# Designing a minibinder against a Lactococcus DUF2513 protein

The target is a DUF2513 domain-containing protein from Lactococcus.

Target sequence: MKLNHECIRSVLLDIEEKHKMGIFLTIEDFIEDSNSSKFSKEDITYSIFKLDEAKFTNTTLTWSNGEIVFFSTGSLTWEGHKFLDNIRDNGVWKDTKGILSKFSSTSISIVSDVASSVILKLVEKQLGLS

Starting minibinder: SLAVDVMAELIQRVYEKGLETKEDVLEELRKLIKKYNLSEEDLRKLDKLAKLIEKAKSAEDIKKTAIDFHINVVEEENQ

Structure prediction before any mutation:
């Protein structure tokens, strides 16, 4: 299953907007009144899985027969907040997606490192260093 | 350009295979160069990348170097 980059970004925004201390998010929080509601439950669940694997969220996953049947998502980690901050800006995100389009497959790590390099390049341009 | 495609595939392999040394990364680049029918211009771009990787000081520096160079070449080709 390929990583859906728009779904990743939408899920992160939803977690930031909806999470409060002592509250856990489930699939229902992502499919209604949310940034991610336009994506399938499968894409959302896969995105949660990969974000947790990358240590960007505090998520509990329940598996049955090789499938994720439930998840409970807490807060973004420090790394998750940093990643979201890098991709929050629509201009940065557009540029990042443009670079990622050259890749046949990507991990969260590649997406994160590309976004970081895009931001650095924009800062250098604004300061006249490039 | 095919050089941009080679760079993207190299970056994917570095992350997927967990390549940590410049020697391993450069060997992977050599395999990719043999895989494609590259023009002299494409080969010059990839040689420049190889020289930058030779100067890298850590696994993280290799990743940053490859990504930054890839972005720069893509931007230059779009001008």
């Amino acid at each position: 299953m390929k990583l859906n980059h728009e779904c990743i970004r939408s899920v992160l925004l939803d977690i930031e907007e909806k999470h409060k201390m002592g509250i856990f998010l489930t699939i229902e929080d992502f499919i209604e009144d949310s940034n991610s509601s336009k994506f399938s439950k499968e894409d959302i669940t896969y995105s949660i899985f990969k974000l947790d694997e990358a240590k960007f969220t505090n998520t509990t996953l329940t598996w049955s027969n090789g499938e994720i049947v439930f998840f409970s998502t807490g807060s973004l980690t420090w790394e998750g907040h940093k990643f979201l901050d890098n991709i929050r800006d629509n201009g940065v995100w557009k540029d990042t997606k443009g670079i990622l389009s050259k890749f046949s497959s990507t991990s969260i790590s590649i997406v994160s490192d590309v976004a970081s390099s895009v931001i650095l390049k924009l800062v250098e341009k604004q300061l006249g260093l490039s | 350009s095919l050089a941009v495609d080679v760079m993207a595939e190299l970056i994917q392999r570095v992350y997927e295979k967990g390549l940590e040394t410049k020697e391993d990364v450069l060997e992977e680049l050599r395999k990719l160069i043999k895989k494609y029918n590259l023009s002299e211009e494409d080969l010059r771009k990839l040689d420049k990348l190889a020289k930058l990787i030779e100067k890298a000081k850590s696994a993280e520096d290799i990743k940053k170097t490859a990504i930054d160079f890839h972005i720069n070449v893509v931007e230059e080709e779009n001008q």

All structures and binding effects here are computed rather than measured.

## Binder helices 1 and 4 against the target's helices

The first candidate changes the binder's Val4 to Ile and Ile67 to Val. Val4, in helix 1, rests against the target's Lys102, and Ile67, in helix 4, against the target's Asp113 and Val114. With both substitutions, engagement is predicted to be impaired. Ile4 keeps its contact, while the shorter Val67 loses Asp113. That could matter, but either substitution may be responsible.

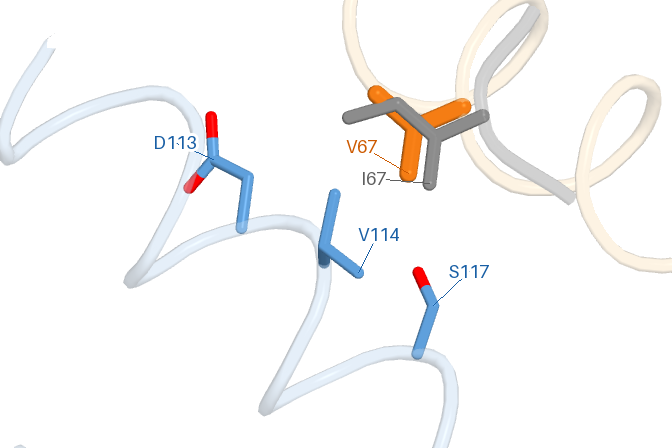
Ile67 to Val beside the target's Asp113, Val114 and Ser117, with the old side chain gray, the new one orange and target residues blue. Dashes in these pictures mark polar contacts in a single prediction; a bond that most other predictions lack is treated as absent in the text.

Again from the starting design, Ala66 goes to Ile and Asn72 to Asp, both in helix 4. Ala66 has no steady target contact, and Asn72 hydrogen-bonds to the target's Lys121. In simulations, this variant is predicted to bind about as favorably as the start, which stays in place. Ile66 adds no lasting contact. Asp72 forms a salt bridge with Lys121, but the binder's Glu75 switches its own bridge from that lysine to the target's Lys125, so the changes may cancel.

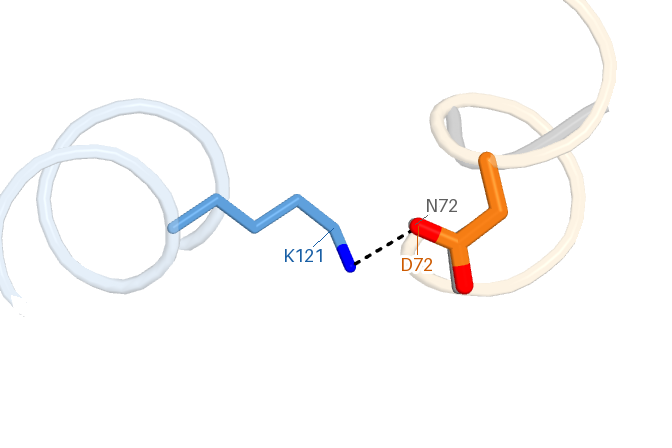
Asn72 to Asp, shown with the target's Lys121.

Next, Ile67 to Val is paired with Glu75 to Arg. Ile67 touches the target's Asp113 and Val114, while Glu75 lies against its Lys121 in a salt bridge. The prediction is that binding stays about the same, and neither substitution is kept. Val67 again loses Asp113. Arg75 pairs with the target's Asp95, and the binder's Asp68 leaves the target's Ser117 to bridge to Lys121. The charges seem simply to find new partners.

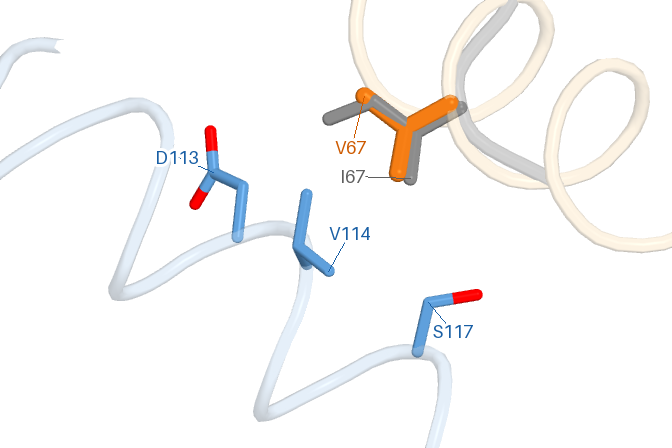
Ile67 to Val, shown with the target's Asp113, Val114 and Ser117.

Another helix 4 candidate changes Lys64 to Glu and Ile71 to Arg. Lys64 only grazes the target's Leu120, whereas Ile71 sits against Ile99, Ser117 and Lys121. If the binder takes on this pair, its predicted engagement is severely impaired. The complex is too uncertain to read contacts from. I suspect the arginine, which would put a long, positive side chain between a hydrophobic residue and a lysine, though Glu64 may contribute.

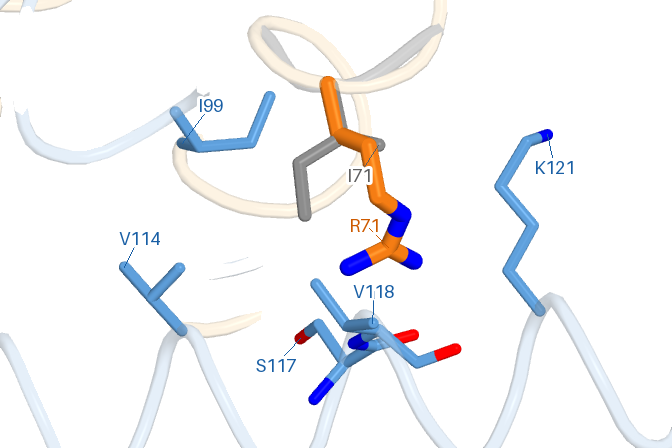
Ile71 to Arg, overlaid on the earlier design's pose, with the target's Ile99, Val114, Ser117, Val118 and Lys121.

Now Ile67, the contact with the target's Asp113 and Val114, goes to Thr, and Glu75, the partner of its Lys121, goes to Leu. The variant is computed to bind far less favorably than the start, and no reliable binding arrangement emerges. Threonine brings a hydroxyl to a hydrophobic contact and leucine cannot form a salt bridge, so either could hurt.

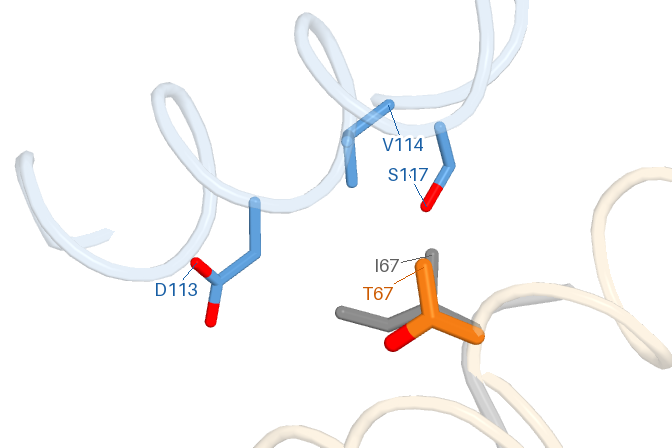
Ile67 to Thr, shown with the target's Asp113, Val114 and Ser117.

The next candidate changes Ile67 to Gln and Asn72 to Gln, altering the contact with the target's Asp113 and Val114 and the hydrogen bond to its Lys121. The model predicts that this weakens binding greatly, so the start remains the best design so far. The binder's placement is again uncertain. A polar amide probably covers Val114 poorly, although the longer side chain at 72 is not tested separately.

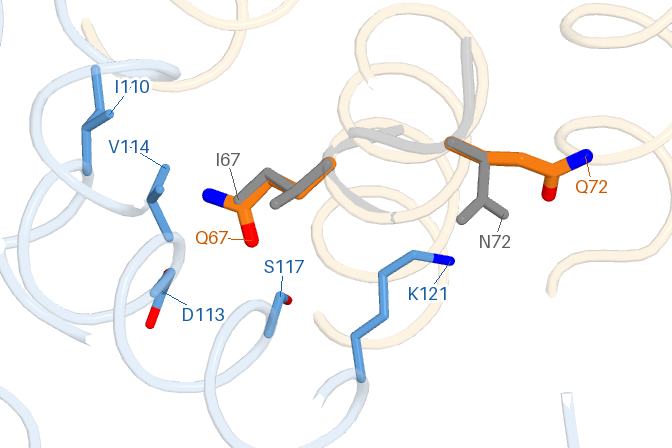
Ile67 to Gln and Asn72 to Gln, overlaid on the earlier design's pose, with the target's Ile110, Asp113, Val114, Ser117 and Lys121.

## Helix 1 and the target's loop

Here the binder's Gln12 goes to Glu and Arg30 to Asn. Gln12 touches the target's Phe103 and hydrogen-bonds to Ser104, including its backbone; Arg30, in helix 2, has no steady target contact. With this pair, predicted engagement is enhanced, and both carry forward. Glu12 still touches Phe103, now also touches Ser105, and hydrogen-bonds to the backbone of both serines. A carboxylate is a good acceptor for a loop's backbone NH groups, which may explain the gain. Asn30 stays off the interface, but an indirect effect is possible.

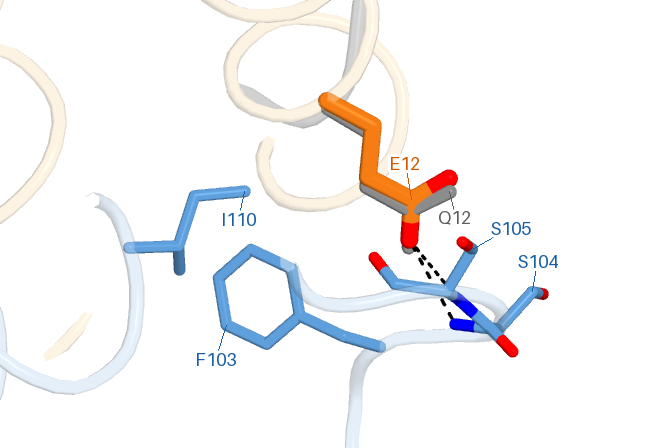
Gln12 to Glu, shown with the target's Phe103, Ser104, Ser105 and Ile110.

## Helix 4 around the target's Ser117 and Lys121

On that new background, Ile71 goes to Val and Asn72 to Asp. Ile71 touches the target's Ile99, Ser117 and Lys121, and Asn72 hydrogen-bonds to Lys121. In simulations, the variant is predicted to bind more favorably, and it becomes the best design so far. Val71 gives up Ser117 but retains the others, while Asp72 lies against Lys121 and forms a salt bridge. Charge pairing is a plausible reason, yet Asp72 brought no gain alongside Ile66, so the credit belongs to the pair.

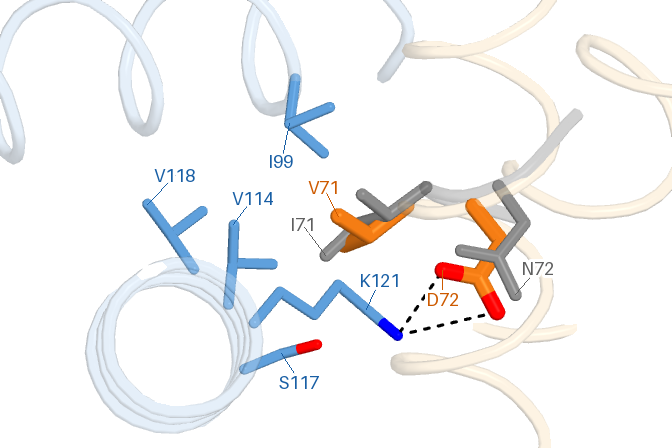
Ile71 to Val and Asn72 to Asp, shown with the target's Ile99, Val114, Ser117, Val118 and Lys121.

The following candidate changes Ile67 to Ser and Val71 to Thr. These positions cover the target's Asp113 and Val114, and its Ile99 and Lys121, respectively. The expectation from modelling is much weaker binding, so both are dropped. No dependable pose is found. Serine removes most of the hydrophobic bulk at 67, which may be especially costly when position 71 also becomes more polar.

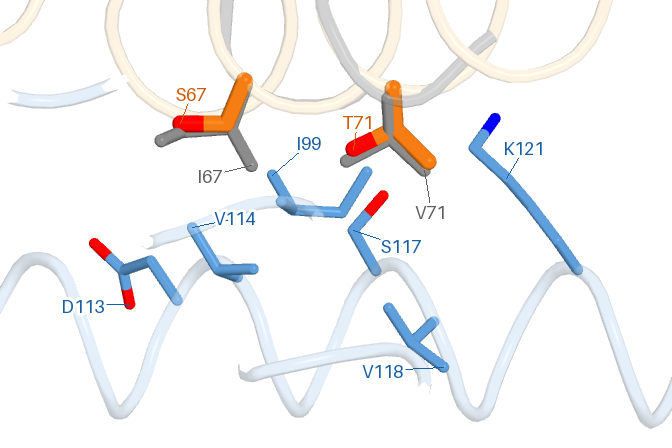
Val71 to Thr and Ile67 to Ser, overlaid on the earlier design's pose, with the target's Ile99, Asp113, Val114, Ser117, Val118 and Lys121.

Asp68 to Asn comes alone. The binder's Asp68 hydrogen-bonds to the target's Ser117 and has a backbone hydrogen bond with Lys121. If the binder takes on this substitution, the model expects engagement to be preserved, and Asp68 stays. Asn68 keeps the Ser117 bond but loses the other, and the binder's Glu60 comes near the like-charged Asp113 of the target. A negative charge at 68 appears dispensable.

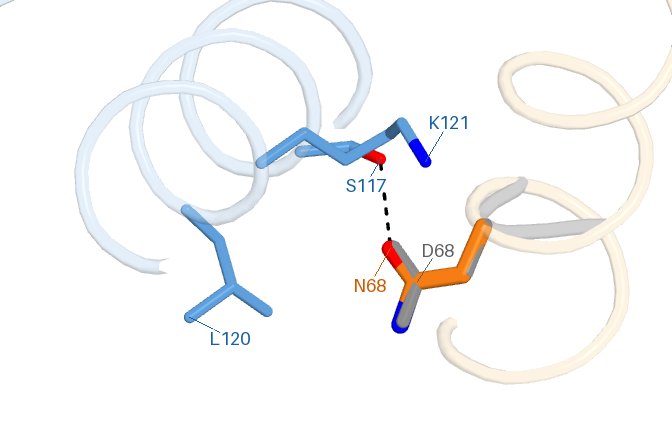
Asp68 to Asn, shown with the target's Ser117, Leu120 and Lys121.

## Around the target's Phe103

In helix 1, Ala8 goes to Tyr. The alanine sits directly against the target's Phe103. The variant is predicted to bind far less favorably than the best design so far and is discarded. Tyr8 reaches both Lys102 and Phe103, but the binder's Val4 and His70 lose Lys102, and its Ile11 loses the target's Ile110. The ring probably props apart surfaces that alanine lets come together.

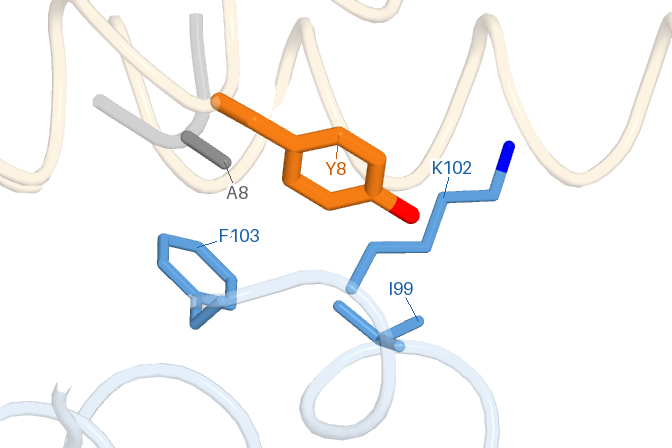
Ala8 to Tyr, shown with the target's Ile99, Lys102 and Phe103.

In helix 4, His70 goes to Phe. The histidine touches the target's Lys102 and Phe103. This substitution is predicted to strengthen binding, and it carries forward. Phe70 keeps those contacts and adds Ile99, although the binder's Glu12 loses its backbone bond to Ser105. A nonpolar ring of similar size likely suits a patch formed by isoleucine, phenylalanine and the hydrocarbon stem of a lysine.

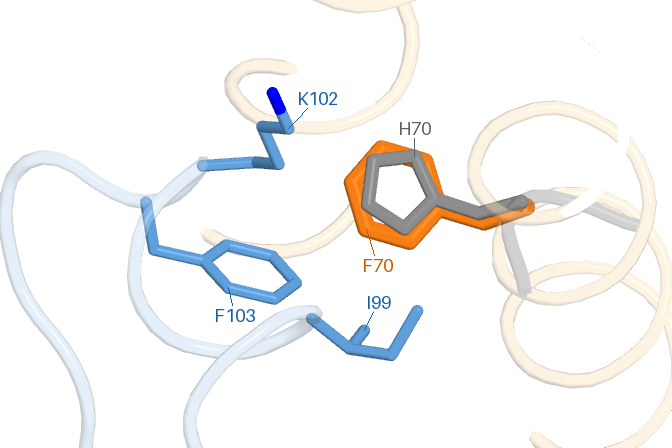
His70 to Phe, shown with the target's Ile99, Lys102 and Phe103.

## The contact face of helix 4

With Phe70 in place, Asp68 goes to Glu and Val71 back to Ile. Asp68 hydrogen-bonds with the target's Ser117 and Lys121, and Val71 touches Ile99 and Lys121. With this pair, modelled engagement is roughly preserved, and neither is adopted. Glu68 loses its hydrogen bonds and only brushes Ser117 and the target's Leu120, while Ile71 regains Ser117. The effects may offset each other, or both may be small.

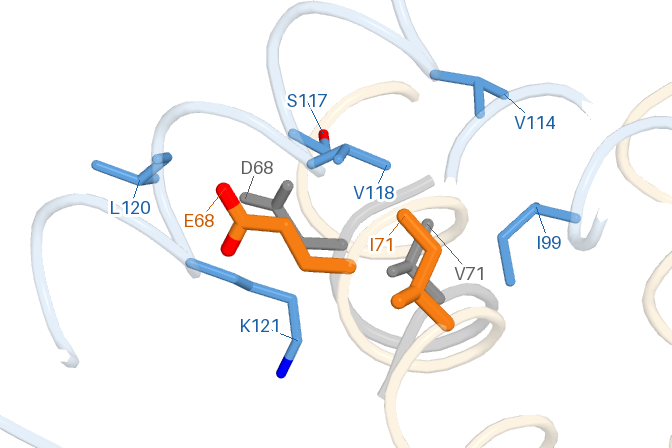
Val71 to Ile and Asp68 to Glu, shown with the target's Ile99, Val114, Ser117, Val118, Leu120 and Lys121.

Next come Ile67 to Val, at the target's Asp113 and Val114, and Val71 to Thr, at its Ile99 and Lys121. From simulations, the variant is expected to bind about as favorably as the best design so far, which stands. Both residues keep their contacts, and Thr71 adds a hydrogen bond to the target's Ser117. Threonine probably fits because it has valine's shape and a partner for its hydroxyl. This points to Ser67 as the earlier problem, though that candidate also lacked Phe70.

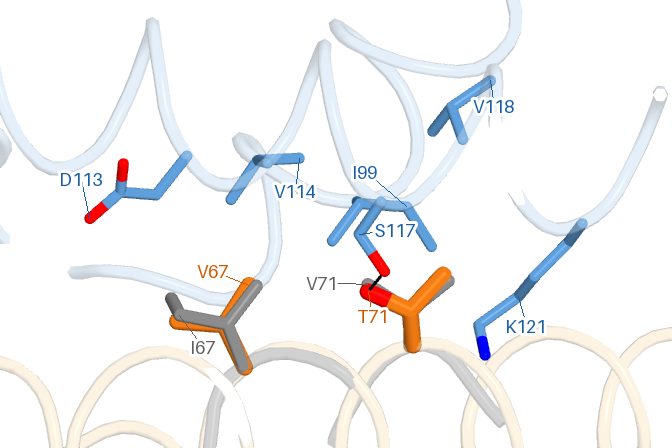
Val71 to Thr and Ile67 to Val, shown with the target's Ile99, Asp113, Val114, Ser117, Val118 and Lys121.

## The contact face of helix 1

This candidate changes Val4 to Ile and Tyr15 to Ile. Val4 touches the target's Lys102; Tyr15 lies across Ser109, Ile110 and Asp113, hydrogen-bonding to the aspartate. The prediction is that binding weakens sharply, so neither is kept. Ile4 retains Lys102, but Ile15 reaches only Ile110, and the binder's Lys63 picks up Ser109 and Asp113. Losing tyrosine's broad ring and hydroxyl is the likelier cause, although Ile4 was also in the first candidate.

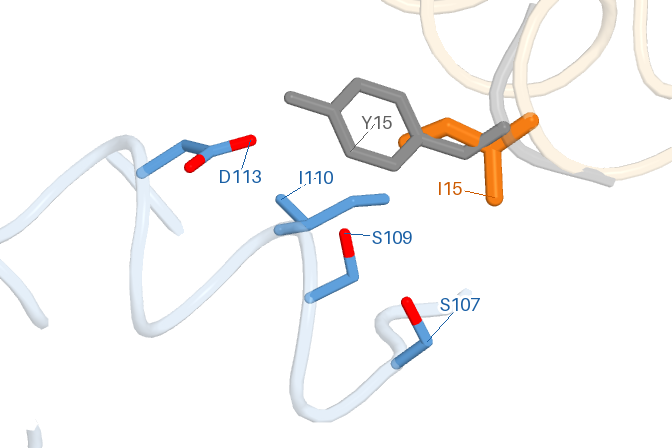
Tyr15 to Ile, shown with the target's Ser107, Ser109, Ile110 and Asp113.

Ala8 to Trp is then combined with Val71 to Thr. Ala8 touches the target's Phe103, and Val71 its Ile99 and Lys121. If the binder takes on both, its predicted engagement is badly impaired, and the pair is dropped. Thr71 keeps its contacts and adds Ser117. Trp8 spreads over the target's Leu100, Phe103, Ser105 and Ile110, but the binder's Ile11 and Glu12 lose Phe103. Since Thr71 was tolerated alongside Val67, and Tyr8 hurt on its own, crowding at position 8 is the probable cause.

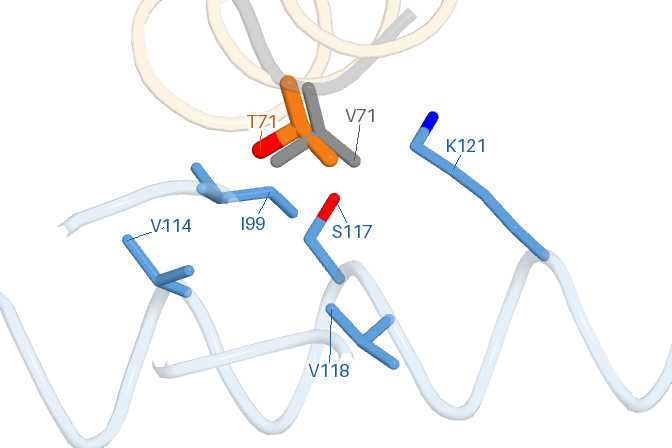
Val71 to Thr, shown with the target's Ile99, Val114, Ser117, Val118 and Lys121.

## The whole interface

The best design overall carries Gln12 to Glu, Arg30 to Asn, His70 to Phe, Ile71 to Val and Asn72 to Asp. It is predicted to bind far better than the start, with a confidently modelled interface.

Final sequence: SLAVDVMAELIERVYEKGLETKEDVLEELNKLIKKYNLSEEDLRKLDKLAKLIEKAKSAEDIKKTAIDFFVDVVEEENQ

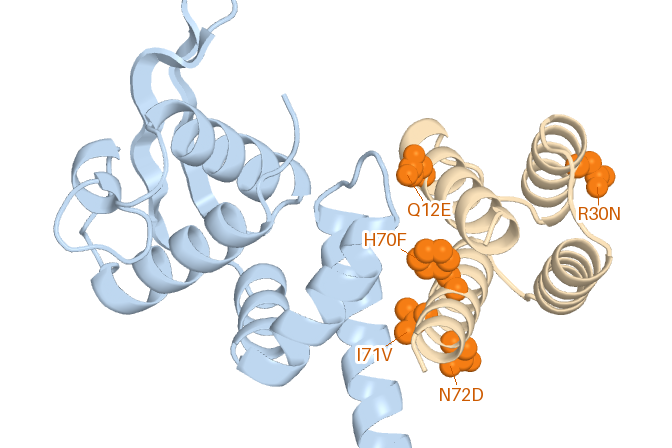
The whole final complex, with the target pale blue, the binder pale orange and side chains that differ from the start as orange spheres.

The predictions favor close, largely nonpolar packing by helices 1 and 4 around the target's Ile99, Lys102 and Phe103. On the binder, that means a small Ala8, Phe70 rather than histidine, and support from Val4, Ile11 and Val74. Position 67 suits Ile, or sometimes Val, against the target's Val114. Position 71 suits a branched side chain: Val, Ile or, in one pairing, Thr.

Among polar contacts, the predictions favor Glu12 at the target's Ser104 loop, Tyr15 at its Asp113, Asp or Asn at 68 for Ser117, and Asp72 at Lys121, though the evidence for 12, 15 and 72 comes from paired substitutions. They argue against large aromatics at 8 and, with the same caveat about pairs, against polar residues at 67, arginine at 71 and trading Tyr15 for isoleucine.